Designing a nanobody against Cas2, mutant by mutant

The target is the bacterial CRISPR-associated endoribonuclease Cas2: MRIVLFFDLPVTTKVARRHYTRFHAFLLRDGYDMLQFSVYSRLCNGMDQSQKHLVRIEQNLPPEGSIRTLCLTDKQFGRMQHWIGAPTQHEKKVTSQQLILL

The starting binder is a 125-residue nanobody: QVQLVESGGGSVQAGGSLRLSCAASGNTRLIFAMGWFRQGPGKEREGVASIILRSGSTYYTDSVKGRFTISQDNAKNTIYLQMNSLKPEDTAMYFCAGKAIPTDVVLDPDDYTYWGRGTQVTVSS

Co-folded model of the target and the binder:
């Protein structure tokens, strides 16, 4: 499973930029890969792991902005179209179970 | 995941020149802008020069305009700081830093996420 996270956070004040930087650092520390600016994914081993990471997002929310998550199967995530640019190395990772189903 | 490694520091006499290098490695996609910061003894860390990697736009603090030039080599994931007409006041530990936030506020050290260990620059009179 993959958690895909999108945000739109304010950057107009020094305090807002600090909140942005802290949330970005949290996502990386919690094992997210940045697909592009403000868009992240995390590979999770099953629903239980994905729920633990969603709880950690809730515990680390900045005070303002928009943050959205979507949980995808590895198959759904693998159907992502790349019109310009190349996938990251993290996007190419699969579980052994996903390899069997491909 | 991002590592920054500075080189090129040293001692020179006033009026001399040095060129600093900073090589970025790891997940360099995380970096929107890179810059040079410096810290003198007993002073706060201050911005010197920065570059937005995608656009090549450069920014300088007033005290170094006309003397220092920041540049990049995208193929090597490296930035440079050419320091000319050096003054004793330029003596400091120089740090390379990387910014994850995609904004044009680029000389505030508090907005930078990734930091090198620093390289010493000493300018004697």
């Amino acid at each position: 499973m993959r958690i895909v996270l999108f945000f739109d956070l304010p950057v107009t004040t020094k305090v807002a930029r600090r909140h942005y930087t802290r949330f970005h650092a949290f996502l990386l520390r919690d094992g997210y890969d940045m697909l592009q600016f403000s868009v992240y994914s995390r590979l999770c081993n099953g629903m239980d792991q994905s729920q633990k990471h969603l709880v950690r997002i809730e515990q680390n929310l900045p005070p303002e902005g928009s943050i959205r998550t979507l949980c995808l199967t590895d198959k759904q995530f693998g159907r992502m179209q790349h019109w310009i640019g190349a996938p990251t190395q993290h996007e190419k990772k699969v579980t052994s179970q996903q390899l069997i189903l491909l | 995941q991002v590592q920054l490694v500075e080189s090129g520091g040293g001692s020179v006499q006033a009026g001399g020149s040095l060129r600093l290098s900073c090589a970025a490695s790891g997940n360099t996609r995380l970096i929107f802008a890179m810059g040079w910061f410096r810290q003198g003894p007993g002073k706060e860390r201050e911005g010197v020069a920065s570059i937005i990697l995608r656009s090549g736009s450069t920014y300088y603090t007033d005290s170094v305009k006309g003397r220092f030039t920041i540049s990049q080599d995208n193929a090597k994931n490296t930035i440079y700081l050419q320091m000319n007409s050096l003054k004793p006041e330029d003596t400091a530990m120089y740090f390379c830093a990387g910014k994850a936030i995609p904004t044009d506020v680029v000389l505030d050290p508090d907005d930078y996420t990734y930091w090198g260990r620093g390289t010493q620059v000493t300018v004697s009179s």

The site on Cas2 comprises Lys14, Arg17, Tyr20, Thr21, His24 and Leu28 in helices, Met34 and Leu35 in strands, and Val11, Phe37 and Thr88 in loops. The nanobody meets it with two binding loops, CDR1 and CDR3. Residues are numbered sequentially along each chain, not by an antibody scheme.

Every structure and outcome here is a computational prediction, with no laboratory measurement behind it. Each mutant is built on the running best and compared with it, beginning with the starting nanobody.

1. Q: What does Asp108Glu + Asp111Glu, in CDR3, do to the nanobody? A: Predicted binding is weaker. Originally, Asp108 forms a salt bridge with target Lys14, and Asp111 forms one with target Arg17. Glutamate keeps the negative charge but carries it one carbon farther out, which may spoil the spacing. The mutant cannot be placed reliably on Cas2, so its contacts are unknown, and both aspartates stay.

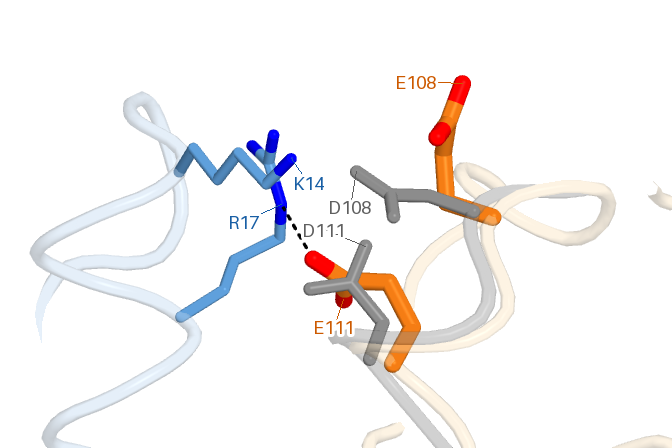
Asp108Glu and Asp111Glu near target Lys14 and Arg17, with old side chains in gray, new ones in orange and target residues in blue. Throughout, dashed lines are the polar contacts of just the one model drawn; the text goes by what most predictions agree on, which may be fewer bonds.

2. Q: How does Asp110Asn, also in CDR3, fare? A: It is predicted to be neutral. Asp110 makes salt bridges with target Lys14 and Arg18, whereas the similarly sized but uncharged asparagine only grazes Arg18 and Thr21. Elsewhere, binder Leu30 and Thr113 pick up target Gln36 and His24, while binder Arg29 and Pro102 lose some contacts. The charge at 110 appears dispensable, or these shifts offset its loss. The running best is unchanged.

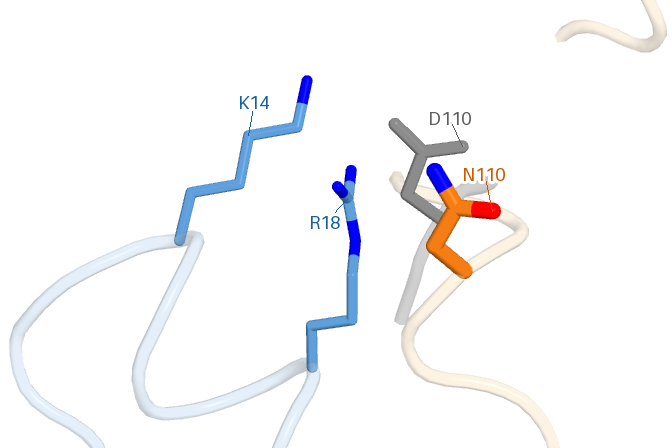
Asp110Asn with target Lys14 and Arg18.

3. Q: What about Ile31Leu in CDR1 + Asp108Pro in CDR3? A: This mutant ranks lower. Ile31 only brushes target Phe37, and leucine has the same size with different branching. Proline removes the charge that pairs with target Lys14 and also constrains the loop's backbone. Either could matter, but the predicted complex is too uncertain to interpret, and neither is kept.

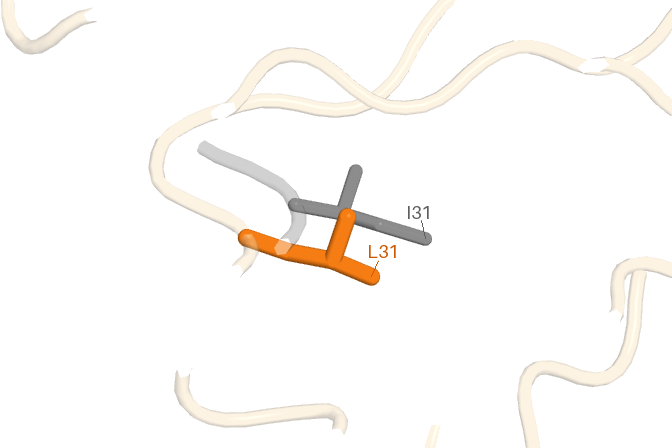
Ile31Leu, with no target residue near enough to draw.

4. Q: Where does Phe32Met in CDR1 + Asp111Glu in CDR3 land? A: It comes out behind in the prediction. Phe32 rests against target Phe37, and methionine trades that ring-to-ring contact for a flexible chain. Glutamate again lengthens the partner of target Arg17. No dependable binding mode emerges, and the cost cannot be divided between the substitutions. The starting design remains the running best.

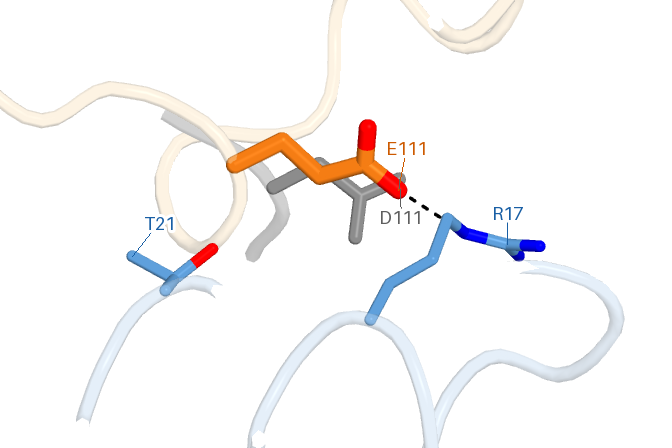
Asp111Glu with target Arg17 and Thr21.

5. Q: What is the effect of Ile101Leu in CDR3? A: The mutant is expected to be a stronger binder. Ile101 lies against target Arg17 and Tyr20; leucine holds both and also reaches Val11. Branching farther from the backbone may help it fill this greasy patch, to which arginine contributes its hydrocarbon stem. Other contacts shift too: binder Leu30 gains target Leu35 and Gln36, and binder Thr113 gains His24, while binder Arg29 loses its hold on Met34 and Thr88, and binder Pro102 leaves Phe37. Leu101 joins the running best.

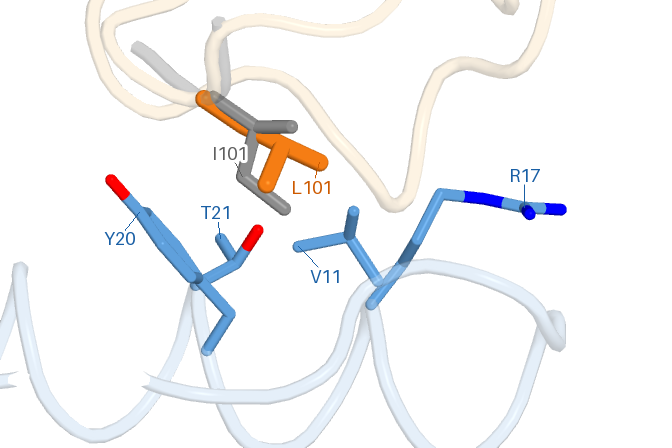
Ile101Leu among target Val11, Arg17, Tyr20 and Thr21.

6. Q: How does Asp108Ser + Tyr114Lys, both in CDR3, compare? A: Predicted binding is much weaker. Serine cannot make Asp108's salt bridge with target Lys14. Tyr114 hydrogen-bonds to target His24 and leans on Leu28, and lysine replaces its ring with a positive charge near an already basic helix. Both are plausible costs, though the mutant has no trustworthy placement to confirm either. It is set aside.

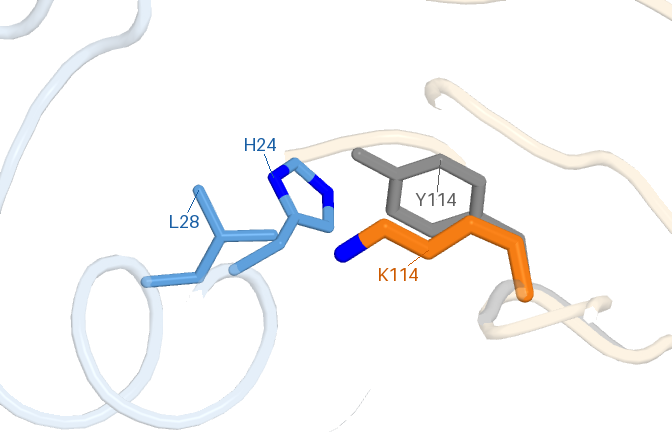
Tyr114Lys laid onto the earlier design's pose, with target His24 and Leu28.

7. Q: What happens with Phe32Trp in CDR1? A: This substitution is predicted to be beneficial. Phenylalanine and tryptophan both sit against target Phe37, so the partner does not change. The likely difference is that tryptophan's broader double ring covers more of that aromatic side chain. Trp32 is carried forward.

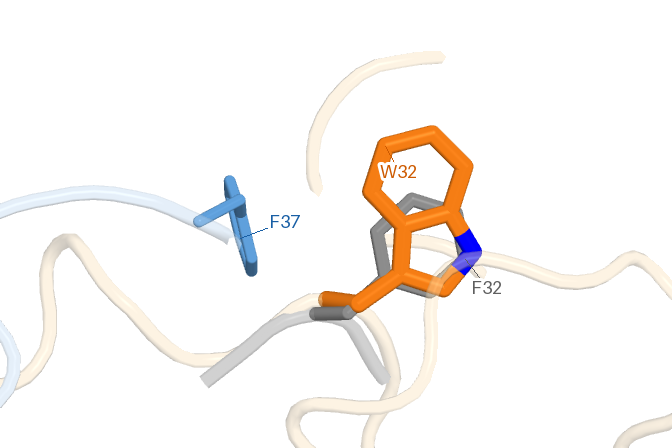
Phe32Trp beside target Phe37.

8. Q: What does Leu101Val + Asp108Tyr do in CDR3? A: The pair ranks far lower. Leu101 spans target Val11, Arg17 and Tyr20, and the shorter valine may leave a gap there. Tyrosine puts a bulky, neutral ring where Asp108 pairs with target Lys14. These remain guesses, because the prediction does not settle on a complex. Both substitutions are dropped.

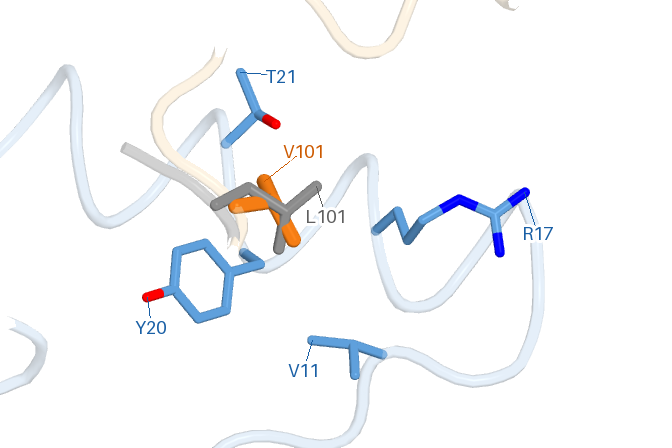
Leu101Val among target Val11, Arg17, Tyr20 and Thr21.

9. Q: And Asn27Tyr + Arg29Phe in CDR1? A: This mutant is expected to be a much weaker binder. In the running best, Asn27 hydrogen-bonds to the backbone of target Met34, and Arg29 to that of target Ala86. Two aromatic rings may disrupt those bonds or crowd the loop, but the mutant's position on Cas2 is too doubtful to tell. The running best stands.

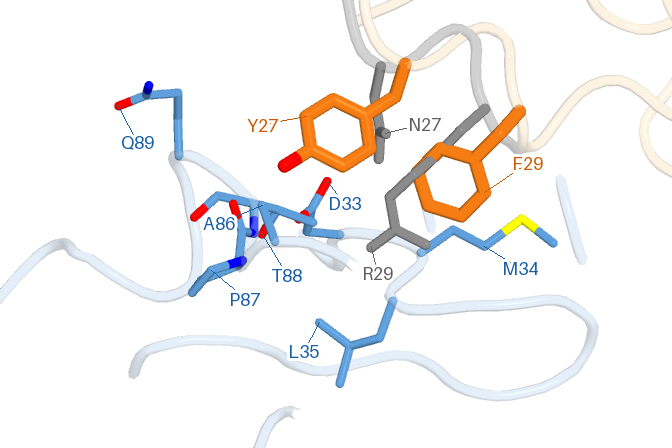
Asn27Tyr and Arg29Phe near target Asp33, Met34, Leu35, Ala86, Pro87, Thr88 and Gln89.

10. Q: With Trp32 in place, what does the reversion Leu101Ile do? A: It comes out behind in the prediction. Isoleucine touches target Val11, Arg17 and Tyr20, as leucine does, and adds Thr21, but the neighboring binder Pro102 loses Tyr20. Branching close to the backbone may nudge the loop in this setting, and an extra partner need not mean a better fit. Leu101 stays.

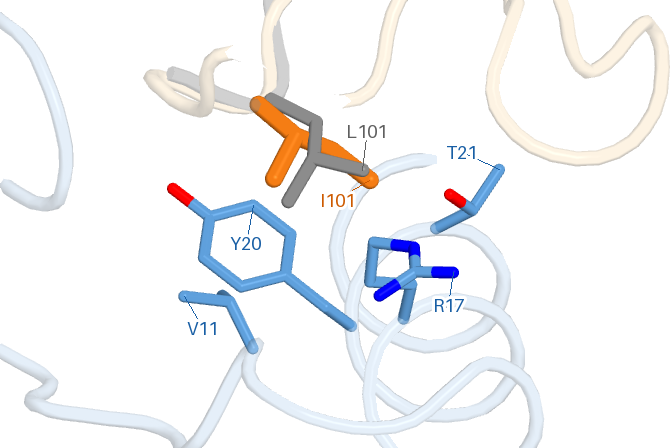
Leu101Ile with target Val11, Arg17, Tyr20 and Thr21.

11. Q: How does Leu53Thr in CDR2 + Lys99Leu in CDR3 fare? A: Predicted binding is stronger. Neither position touches Cas2 consistently, before or after, so direct contacts do not explain the result. CDR1 does shift: Arg29 exchanges target Ala86 for the Met34 backbone and Thr88, and Leu30 exchanges target Leu35 and Gln36 for Leu28. The pair may reshape the loops, and losing a lysine may suit a basic site, but neither substitution can be credited alone. Both enter the running best.

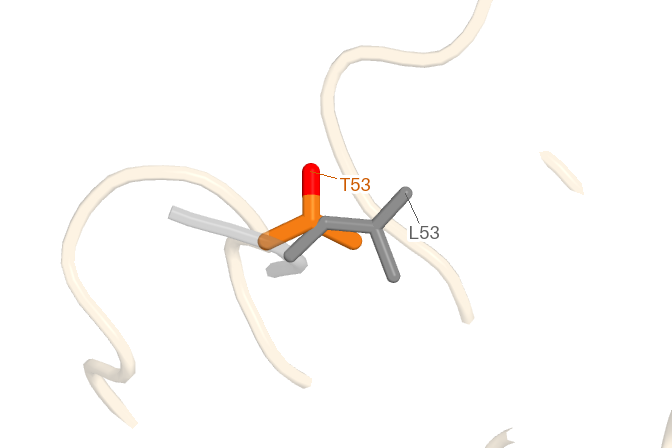
Leu53Thr, with no target residue within drawing range.

12. Q: What is the result of Arg54Tyr in CDR2? A: It is predicted to be deleterious. Arg54 makes only glancing contact with target Phe37, and tyrosine finds no lasting partner, despite offering a ring. So small a contact change explains little, although it suggests that removing positive charge is not helpful everywhere. Arg54 is retained.

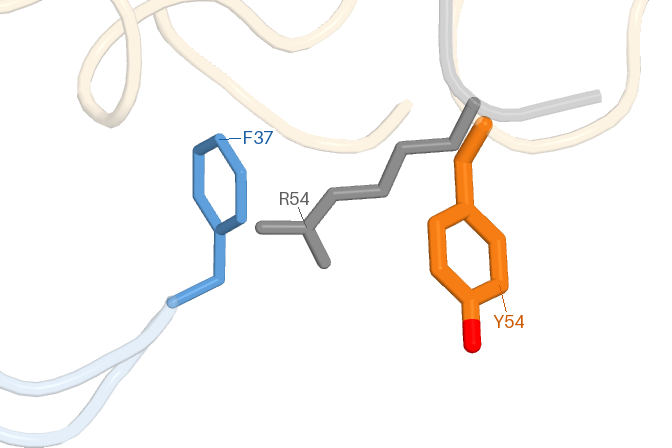
Arg54Tyr near target Phe37.

13. Q: What about Val105Asp in CDR3? A: The mutant ranks far lower. Val105 lies against target Arg17, and with aspartate there the nanobody no longer docks convincingly. An acid beside an arginine can look attractive, but Arg17 already pairs with binder Asp111. Position 105 probably supplies nonpolar cover, and another charge could be costly to bury or repel the loop's other aspartates. Valine stays.

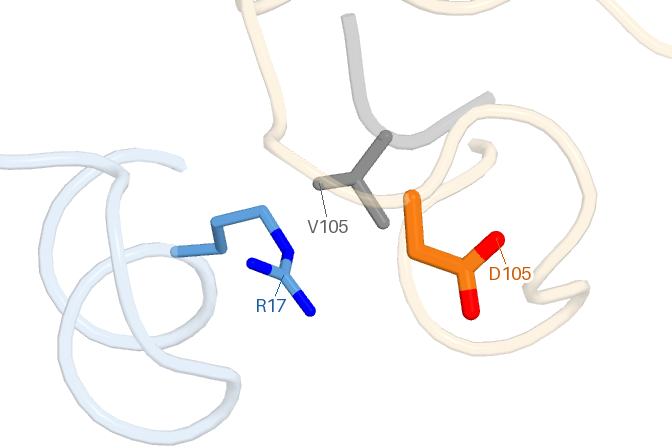
Val105Asp laid onto the earlier design's pose, with target Arg17.

14. Q: How does Asp110Glu in CDR3 compare? A: It is expected to be a weaker binder. Both acids rest against target Lys14 and form a salt bridge with it, so the contacts offer no explanation. Since asparagine is neutral in the prediction for mutant 2, a short side chain may matter more here than charge. Asp110 is kept.

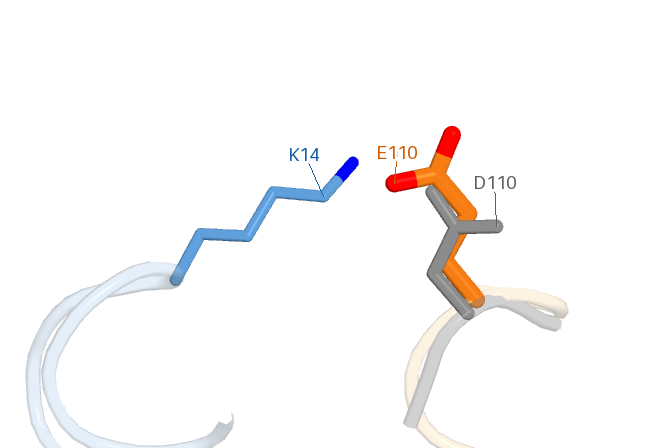
Asp110Glu beside target Lys14.

15. Q: What does Arg29Ile in CDR1 + Leu101Ile in CDR3 do? A: The pair comes out ahead in the prediction. Arg29 hydrogen-bonds to the backbone of target Met34 and touches Thr88, whereas Ile29 lightly skims Met34, Leu35, Phe37 and Thr88, a largely nonpolar surface that may suit it. Ile101 keeps target Val11, Arg17 and Tyr20, and binder Thr103 gains Arg17. Leu101Ile alone ranks lower in mutant 10, which hints at a role for Arg29Ile, but the background differs and Arg29Ile is never tested alone. Both are carried forward.

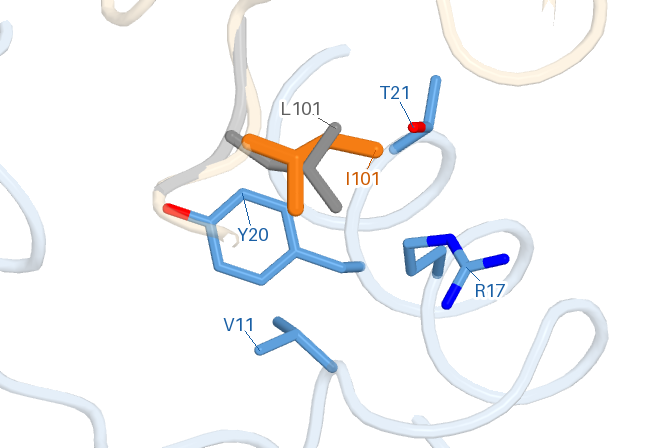
Leu101Ile surrounded by target Val11, Arg17, Tyr20 and Thr21.

16. Q: What happens with Ile31Trp in CDR1? A: Predicted binding is much weaker. Tryptophan, like isoleucine, only just reaches target Phe37, so its bulk adds no real contact. Binder Tyr114 gains a hydrogen bond to target His24, but binder Pro102 loses Phe37. The large ring may disturb the neighboring loops, though these shifts hardly account for the size of the drop. Ile31 stays.

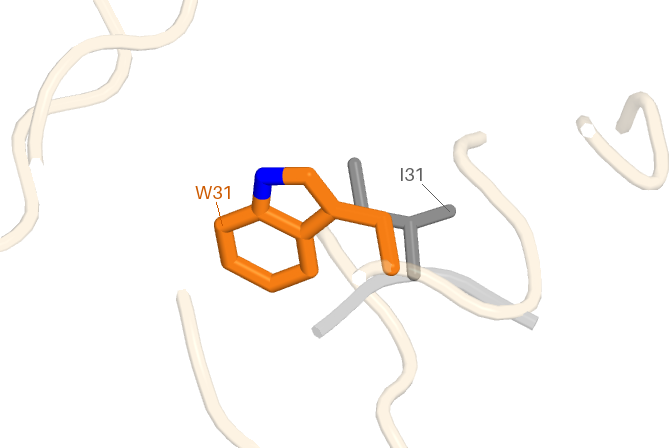
Ile31Trp, with no target residue close enough to show.

The best design overall is mutant 15, which ranks far higher than the start and has a confidently predicted interface. With position 101 back to isoleucine, its net changes are Arg29Ile + Phe32Trp + Leu53Thr + Lys99Leu.

Its sequence is: QVQLVESGGGSVQAGGSLRLSCAASGNTILIWAMGWFRQGPGKEREGVASIITRSGSTYYTDSVKGRFTISQDNAKNTIYLQMNSLKPEDTAMYFCAGLAIPTDVVLDPDDYTYWGRGTQVTVSS

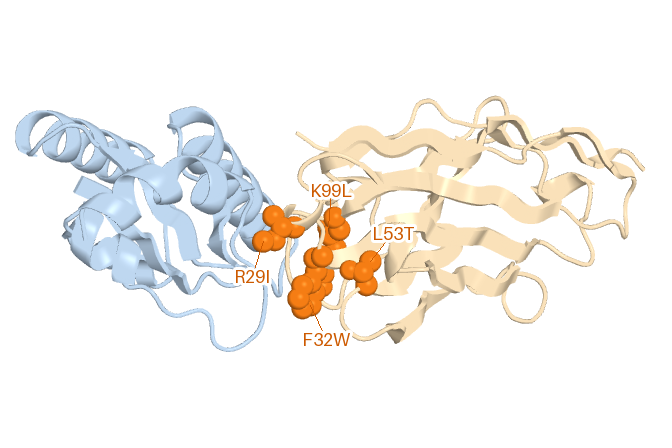
The final complex, with Cas2 in pale blue, the nanobody in pale orange and the side chains that differ from the start as orange spheres.

So what does Cas2 want from a binder? In CDR1, the predictions favor nonpolar side chains: Leu30 against target Leu28 and Met34, and a large aromatic at 32 against target Phe37. In CDR3, they favor leucine or isoleucine at 101, depending on the background, to cover target Val11, Arg17 and Tyr20. Binder Pro102 meets target Tyr20 and Phe37, Thr103 meets Val11 and Arg17, and Val105 adds nonpolar cover on Arg17. Ile29, Thr53 and Leu99 are supported only as members of pairs.

Short acids complete the modelled interface, with binder Asp108 and Asp110 facing target Lys14 and Asp111 facing Arg17. Every mutant that alters 108 or 111 ranks lower, though each also carries a second substitution, while 110 tolerates asparagine. The predictions argue most strongly against aspartate at 105, tryptophan at 31 and aromatics at 27 and 29 together, and also against glutamate at 110 and tyrosine at 54.